The starting design is an antibody Fv modelled against the strands and loops of a PaaI family thioesterase from Sphingomonadaceae.

Target sequence: MIRLPPYGEALGIEPIRDEHSRLVLKLPFGNHVSGRPGFLHGGAIAGLLEIAGIMSLYDQLGEDDRPQVKPITVTTDFMRNGFPKMTYAAGIITRSGRRMANVESFAWQDDESKPIAASRMNLLLVRK

Starting design: VH: QVQLVQSGAEVKKPGSSVKVSCKASGGTSSNSEISWVRQAPGQGLEWMGGIVPSSGTTNYAQKFQGRVTITADESTSTAYMELSSLRSEDTAVYYCARARLFIFGFVFWGQGTLVTVSS VL: DIVMTQSPDSLAVSLGERATINCKSSQSLVFSGIEMNWLAWYQQKPGQPPKLLIYWASKRLSGVPDRFSGSGSGTDFTLTISSLQAEDVAVYYCQQTFDDPDTFGQGTKVEIK

A model of the two together, with the target as the first chain:
Amino acid sequence: MIRLPPYGEALGIEPIRDEHSRLVLKLPFGNHVSGRPGFLHGGAIAGLLEIAGIMSLYDQLGEDDRPQVKPITVTTDFMRNGFPKMTYAAGIITRSGRRMANVESFAWQDDESKPIAASRMNLLLVRK
Amino acid sequence: QVQLVQSGAEVKKPGSSVKVSCKASGGTSSNSEISWVRQAPGQGLEWMGGIVPSSGTTNYAQKFQGRVTITADESTSTAYMELSSLRSEDTAVYYCARARLFIFGFVFWGQGTLVTVSS
Amino acid sequence: DIVMTQSPDSLAVSLGERATINCKSSQSLVFSGIEMNWLAWYQQKPGQPPKLLIYWASKRLSGVPDRFSGSGSGTDFTLTISSLQAEDVAVYYCQQTFDDPDTFGQGTKVEIK
Repeated sequence: MIRLPPYGEALGIEPIRDEHSRLVLKLPFGNHVSGRPGFLHGGAIAGLLEIAGIMSLYDQLGEDDRPQVKPITVTTDFMRNGFPKMTYAAGIITRSGRRMANVESFAWQDDESKPIAASRMNLLLVRK
Repeated sequence: QVQLVQSGAEVKKPGSSVKVSCKASGGTSSNSEISWVRQAPGQGLEWMGGIVPSSGTTNYAQKFQGRVTITADESTSTAYMELSSLRSEDTAVYYCARARLFIFGFVFWGQGTLVTVSS
Repeated sequence: DIVMTQSPDSLAVSLGERATINCKSSQSLVFSGIEMNWLAWYQQKPGQPPKLLIYWASKRLSGVPDRFSGSGSGTDFTLTISSLQAEDVAVYYCQQTFDDPDTFGQGTKVEIK
């Protein structure tokens, strides 16, 4: 029930569930996410990672807790080349408090244990 | 807790094949590679290959290409490594190993399976 | 393939003294100049599987004593045991996971002098 933001729709991101019901985002390759010839654009990877982190937070919070999420800090580390193929991302909530959450996310193509990039986020949670 | 449990020791004749199993428990992702590493007596560690269970994507070290086949059965959370045309120098302990997210080194190792190749 | 070369092959160190193990890769293990190096260090005692000590060249796995430290970047890496203990007698391996296939160094045996 977690809806993609408009930017996620523009990137062509598809949310899925893995065999453990974990939220995973798929990013199909195309010209709109191409970087240098033969490579996935770093900005597209960074966008995928941010969306994966925030959607994973909403998924953990559940339907009865939907604060407005405002990023404070987003740091992205590029670790391996991204090639013109399907890219996946997932988020991990490292801390979830009343006003703040810390979330990590990572992206991979063939092997989840060898990600192409990772992100860390400090998120402000605004609740009524 | 992730655990990797391997099949028992085997004694094989030269020219035959061996198939070692590695059963994972404790909620491992089928999207992460499980690797096979061997160690001959008194020798170092040698990466043989690995498989990503969900896609079936395999990667083999050049030395073993053509003799090793790695497969996975997602329904049983079990990976298999089969080595054919065995020689005496294939006598070794065979390990399965797996990384942990954000650590990305082999945190999880099976107990090892001794394969002895002798006439 | 990325070749990992360790030195020395064996090392004898008195109890309480520093042990230093070097590992050199045939290619840089850092992407885009970020400090994340895809280099791990393992300890292996006889009859046991290897045990991960250090990941990302310098990060100590939880539960590993602080006398173990990793350093280096790019192609040159070092594992240091600042004050060798009797239980540190083992073979130590470096490993790269930067590019397929994963590869290990040949190992360094550490002994008490």

Binder residues are marked HC (heavy chain) or LC (light chain) and numbered sequentially along each chain, not by an antibody scheme. Unmarked residues belong to the target.

CDR-H1 hydrogen bonds to the target loops at E19, H20, D111 and E112. In CDR-H3, HC L101 and HC F102 cover the hydrophobic strand residues I92 and F106, while HC F104 rests on S113 and P115. CDR-L1 lies over M79 and its neighbours, and in CDR-L3, LC D100 and LC D102 form salt bridges with K114. All structures and binding effects here are computed, not measured.

## Design 1

The mutations are HC N to I at position 31, HC F to S at position 102 and LC F to W at position 31. The result is expected to be a much weaker binder than the start.

No reliable pose emerges, so only the old contacts offer clues. Serine probably cannot cover I92 and F106 as HC F102 does, isoleucine puts a nonpolar branch beside E112, and tryptophan may crowd the M79 loop.

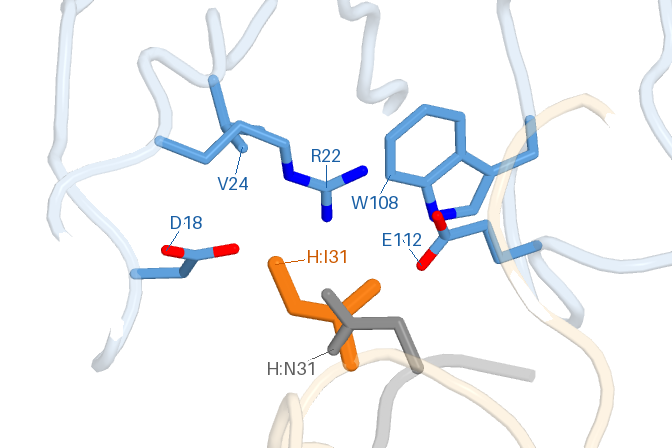
HC N to I at position 31 near R22, W108 and E112, with the old side chain gray, the new one orange and target residues blue. These views use one predicted model apiece and draw its polar contacts as dashes; the discussion ignores those that don't recur across predictions.

## Design 2

LC W to F at position 38 and LC T to D at position 97 are together predicted to destabilize the starting complex greatly.

The variant cannot be placed with confidence. LC W38 lies against M79 and R80 and hydrogen bonds to the M79 backbone, a bond phenylalanine cannot make. Aspartate might also disturb the backbone bond from LC T97 to R80.

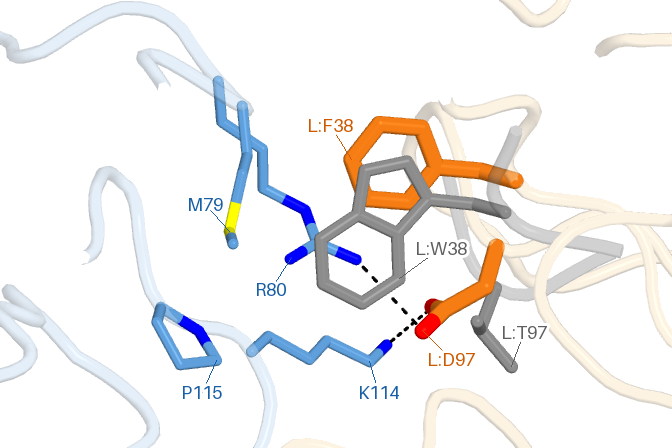
LC W to F at position 38 and LC T to D at position 97, with M79, R80, K114 and P115.

## Design 3

This design combines HC E to Y at position 33, HC F to E at position 104 and LC D to W at position 102. It is expected to bind far more weakly than the start.

Its pose is uncertain. Likely costs are the loss of the HC F104 ring from S113 and P115, and of the charge pairing LC D102 with K114.

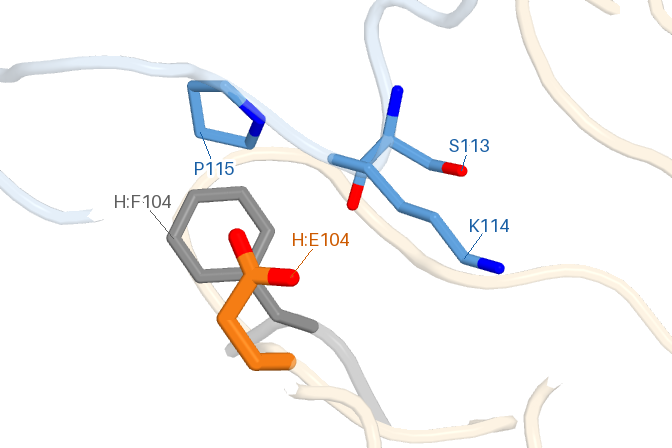
HC F to E at position 104, laid onto the earlier design's pose beside S113, K114 and P115.

## Design 4

With LC M to L at position 36 and LC F to E at position 98, predicted stability is about unchanged, and the start remains the best design so far.

LC L36 keeps the contact with M79 but not D77. LC E98 only grazes R80, without the former backbone hydrogen bond, and HC F104 leaves S113. These contacts appear to matter little in this pose.

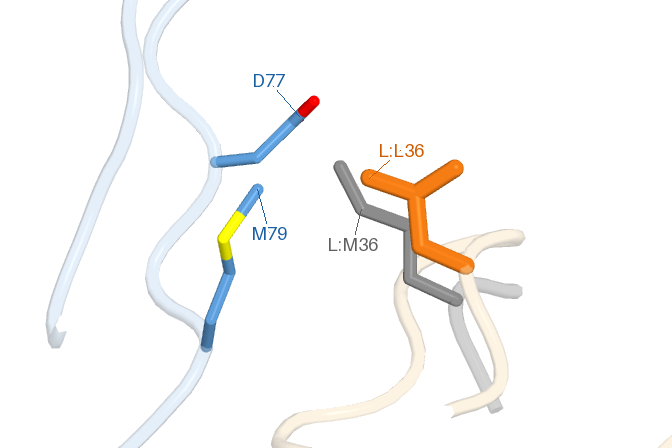
LC M to L at position 36, with D77 and M79.

## Design 5

HC N to D at position 31, HC V to G at position 52 and HC L to Y at position 101 give what is expected to be a much weaker binder than the start.

There is no dependable structure to inspect. Aspartate may repel E112, glycine removes the side chain resting on D111, and tyrosine brings a hydroxyl toward the nonpolar I92 and F106.

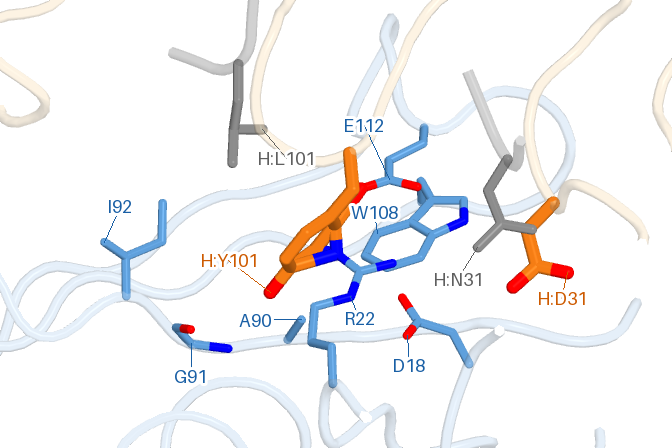
HC N to D at position 31 and HC L to Y at position 101, near R22, I92, W108 and E112.

## Design 6

HC N to S at position 31 is paired with HC F to P at position 102. The pair is predicted to stabilize the complex greatly, and both are carried forward in the best design so far.

HC S31 keeps the backbone pairing with E112, adds a further hydrogen bond to it and touches W108. HC P102 still covers I92 and F106, though not E104. Nearby, HC S29 bonds to R22, HC L101 reaches E112 and HC F104 meets F106. The smaller residues may let both loops settle closer, but neither can be credited alone.

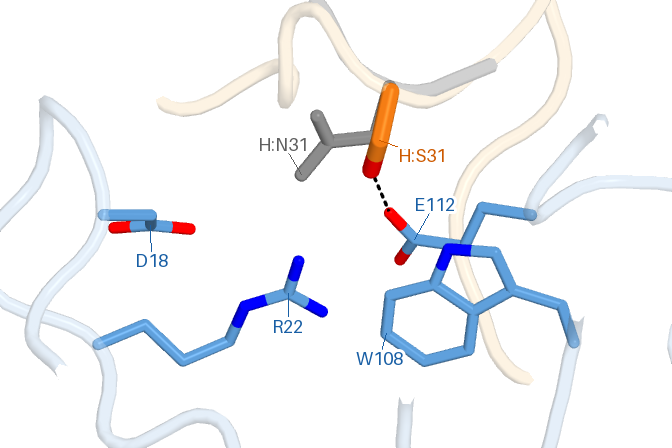
HC N to S at position 31, with R22, W108 and E112.

## Design 7

The mutations are HC G to S at position 26, HC S to F at position 32 and LC D to P at position 100. This is expected to be a weaker binder than design 6.

HC F32 gains packing against E112 and S113, while HC S26 makes no lasting contact. Proline removes a salt bridge to K114, and HC S29 loses its bond to R22. These losses plausibly outweigh the new packing.

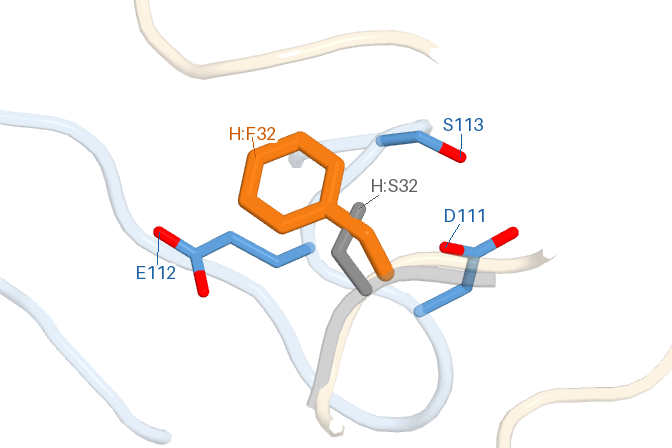
HC S to F at position 32, beside D111, E112 and S113.

## Design 8

HC G to Y at position 26 and HC S to E at position 31 are predicted to destabilize the design 6 complex severely.

No trustworthy pose results. HC S31 fits against W108 and bonds to E112, so a longer, negative side chain probably suffers both crowding and repulsion. Tyrosine in place of the flexible glycine near H20 could also contribute.

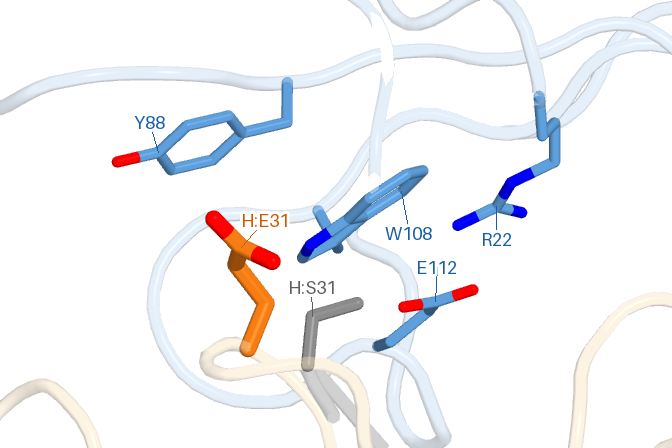
HC S to E at position 31, among R22, Y88, W108 and E112.

## Design 9

Here CDR-H3 takes HC L to Q at position 101 and HC P to E at position 102. A far weaker binder than design 6 is expected.

The binding geometry is unresolved. The old residues between them cover I92 and F106, and polar replacements would likely shed water there without gaining hydrogen bonds in return.

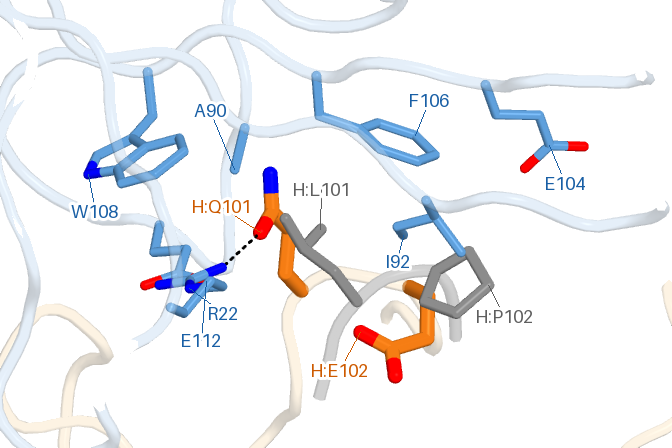
HC L to Q at position 101 and HC P to E at position 102, with I92, E104, F106 and E112.

## Design 10

HC S to N at position 31, a reversion, comes with HC L to F at position 101. Together they are predicted to destabilize the complex relative to design 6.

HC N31 retains the backbone pairing with E112 but lacks serine's extra hydrogen bond and W108 contact. HC F101 lies on I92 and F106, while HC P102 loses F106 and HC S29 loses R22. A looser CDR-H1 is one possible cause.

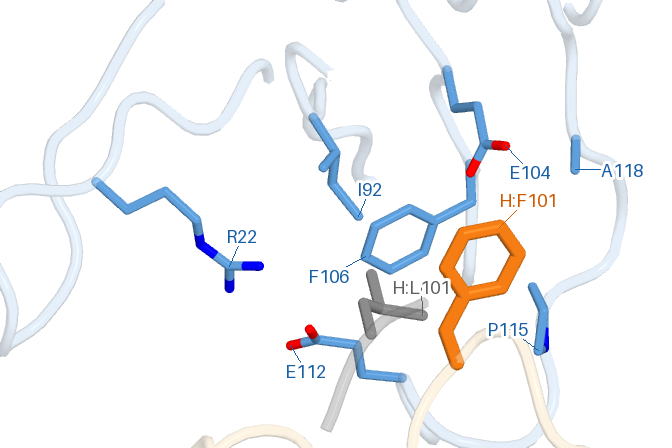
HC L to F at position 101, near I92, E104, F106 and E112.

## Design 11

This design joins HC E to M at position 33 with HC L to F at position 101. It is expected to be a stronger binder than design 6 and becomes the best design so far.

HC M33 keeps the backbone bond to D111 while removing a negative charge beside it. HC F101 spreads across R22, A90, I92 and F106. The HC G27 backbone bonds to H20 and LC M36 reaches F106, although hydrogen bonds to R22 and E19 are lost, as is the LC F31 contact with R80. Since design 10 has the same phenylalanine, the gain may depend on charge relief, on retaining HC S31, or on both.

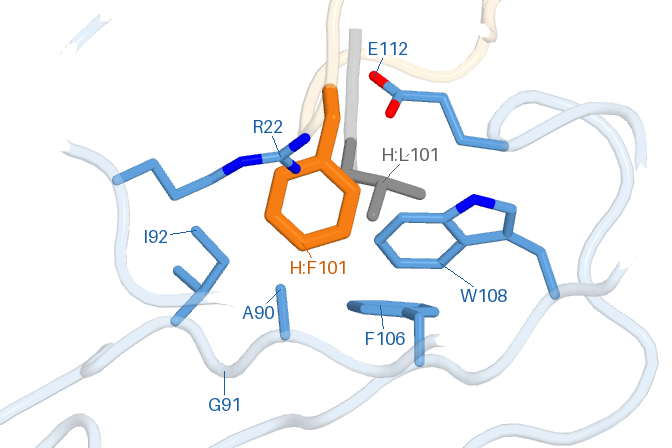
HC L to F at position 101, with R22, A90, I92 and F106.

## Design 12

HC S to N at position 31, HC F to I at position 104 and LC F to R at position 31 are predicted to destabilize the design 11 complex.

LC R31 hydrogen bonds to N81 and the backbones of F78 and R80, and HC N31 stays bonded to E112. However, HC I104 fails to hold F106, S113 and P115, and HC F101 shifts from A90 and I92 toward S113 and P115. The new polar contacts apparently do not repay the disrupted hydrophobic packing.

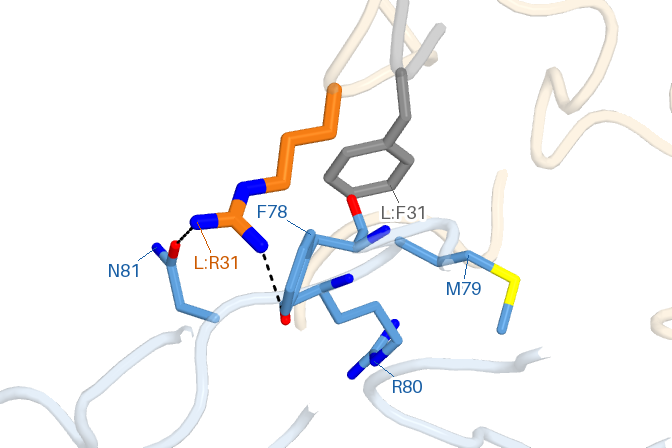
LC F to R at position 31 beside F78, M79, R80 and N81, with the old binder laid onto the new pose.

## Design 13

After HC S to N at position 29 and LC D to E at position 99, binding is expected to be about as strong as for design 11, which remains the best design so far.

HC N29 preserves the hydrogen bond to E112, and LC E99 stays at the fringe, brushing R80 and K114. HC S30 loses its backbone bond to E19 at little apparent cost.

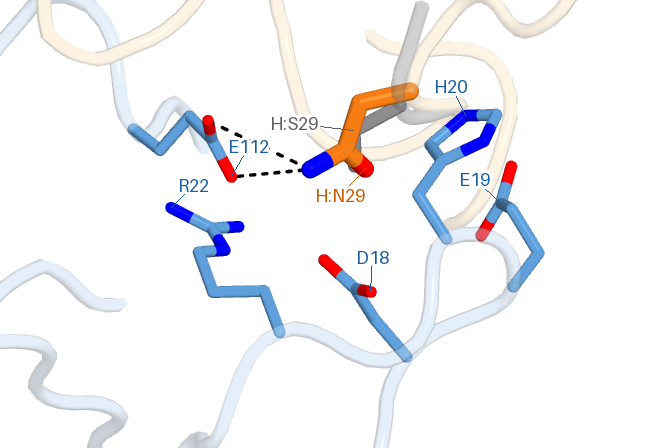
HC S to N at position 29, with E19, H20, R22 and E112.

## Design 14

The mutations are HC P to Y at position 102 and LC F to L at position 31. The design is expected to be a weaker binder than design 11.

HC Y102 touches F106 as well as I92, and LC L31 trades D77 for R80 while keeping M79. LC I34 moves from D77 to F78, and LC M36 from F106 to M79. CDR-H1 gains a bond to E19 but loses its HC G27 bond to H20. The rearrangement may be unfavorable, but the contacts give no clear explanation.

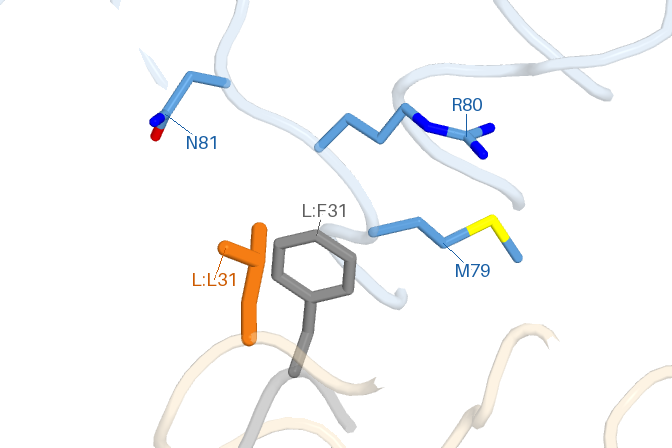
LC F to L at position 31 beside M79, R80 and N81, with the old binder laid onto the new pose.

## Design 15

HC G to S at position 27, LC E to G at position 35 and LC T to V at position 97 are predicted to stabilize the complex relative to design 11. All are kept in the best design so far.

HC S27 rests against H20 in place of a backbone hydrogen bond. LC V97 only skims K114, to which the threonine backbone bonds in design 11, and LC G35 remains marginal to D77. These contacts do not explain the gain, though removing an acid near D77 may ease repulsion.

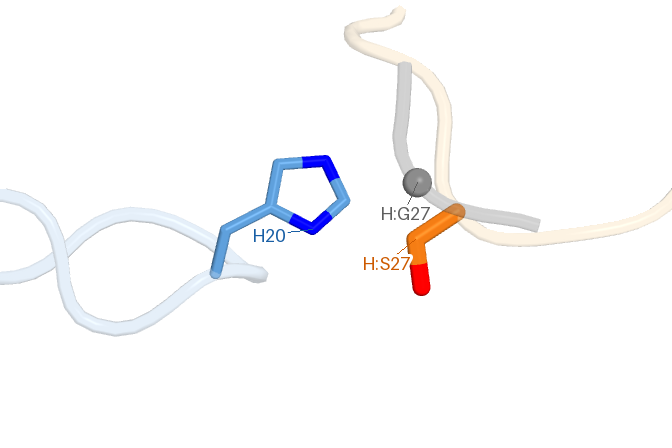
HC G to S at position 27, beside H20.

## Design 16

This design carries HC V to I at position 52, HC F to V at position 101 and LC D to S at position 102. Weaker binding than for design 15 is expected.

HC F101 spans A90, I92, F106, W108 and E112, whereas valine reaches only E112. LC S102 gives up a salt bridge to K114. New contacts from HC I52 to D110 and a hydrogen bond from HC S27 to H20 seem too little to compensate.

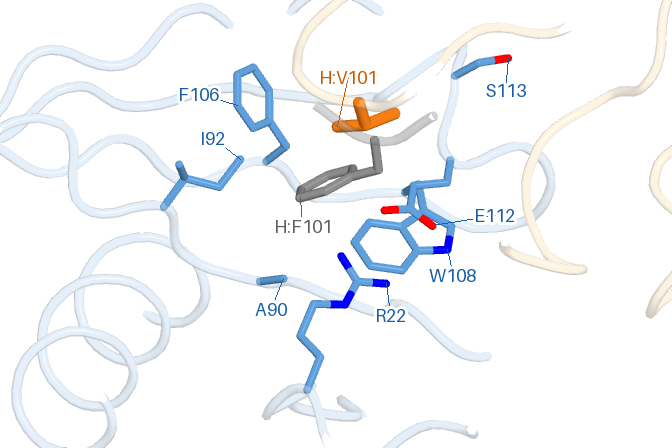
HC F to V at position 101, with A90, I92, F106, W108 and E112.

## The best design overall

Design 15 is the best overall and is expected to be a much stronger binder than the start, with a confidently modelled interface. It combines the mutations of designs 6, 11 and 15.

Final sequence: VH: QVQLVQSGAEVKKPGSSVKVSCKASGSTSSSSMISWVRQAPGQGLEWMGGIVPSSGTTNYAQKFQGRVTITADESTSTAYMELSSLRSEDTAVYYCARARFPIFGFVFWGQGTLVTVSS VL: DIVMTQSPDSLAVSLGERATINCKSSQSLVFSGIGMNWLAWYQQKPGQPPKLLIYWASKRLSGVPDRFSGSGSGTDFTLTISSLQAEDVAVYYCQQVFDDPDTFGQGTKVEIK

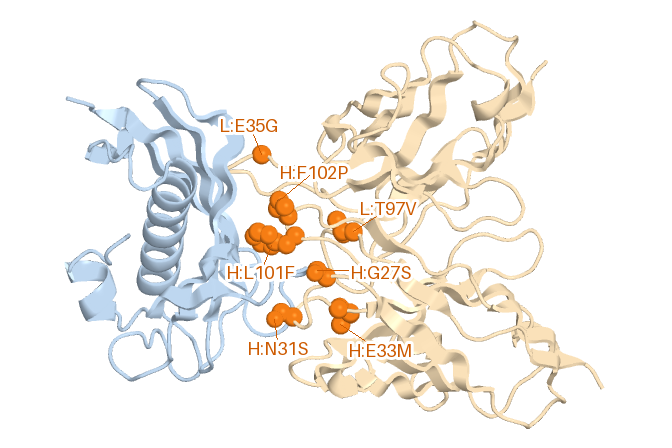
The whole final complex, with the target pale blue, the binder pale orange and side chains that differ from the start as orange spheres.

## What this target wants

Because mutations always come in groups, preferences at single positions are inferences. The predictions favor nonpolar cover over the strands around I92 and F106: a large hydrophobic residue such as HC F101, a compact HC P102, and an aromatic HC F104 extending to S113 and P115.

Along the acidic D111 and E112 loop, they favor backbone hydrogen bonds from a small, polar HC S31 and an uncharged HC M33. K114 is best met by acids, LC D100 and LC D102. LC F31 and LC W38 cover M79, LC I34 lies across the strands around D77, and LC M36 and LC W56 sit against E104 and F106.

Designs fare worse in the predictions when they put polar or charged residues on the CDR-H3 patch, shrink HC F101 or HC F104, enlarge HC S31, or remove an acid paired with K114. Extra contacts at the rim do not appear to make up for those losses.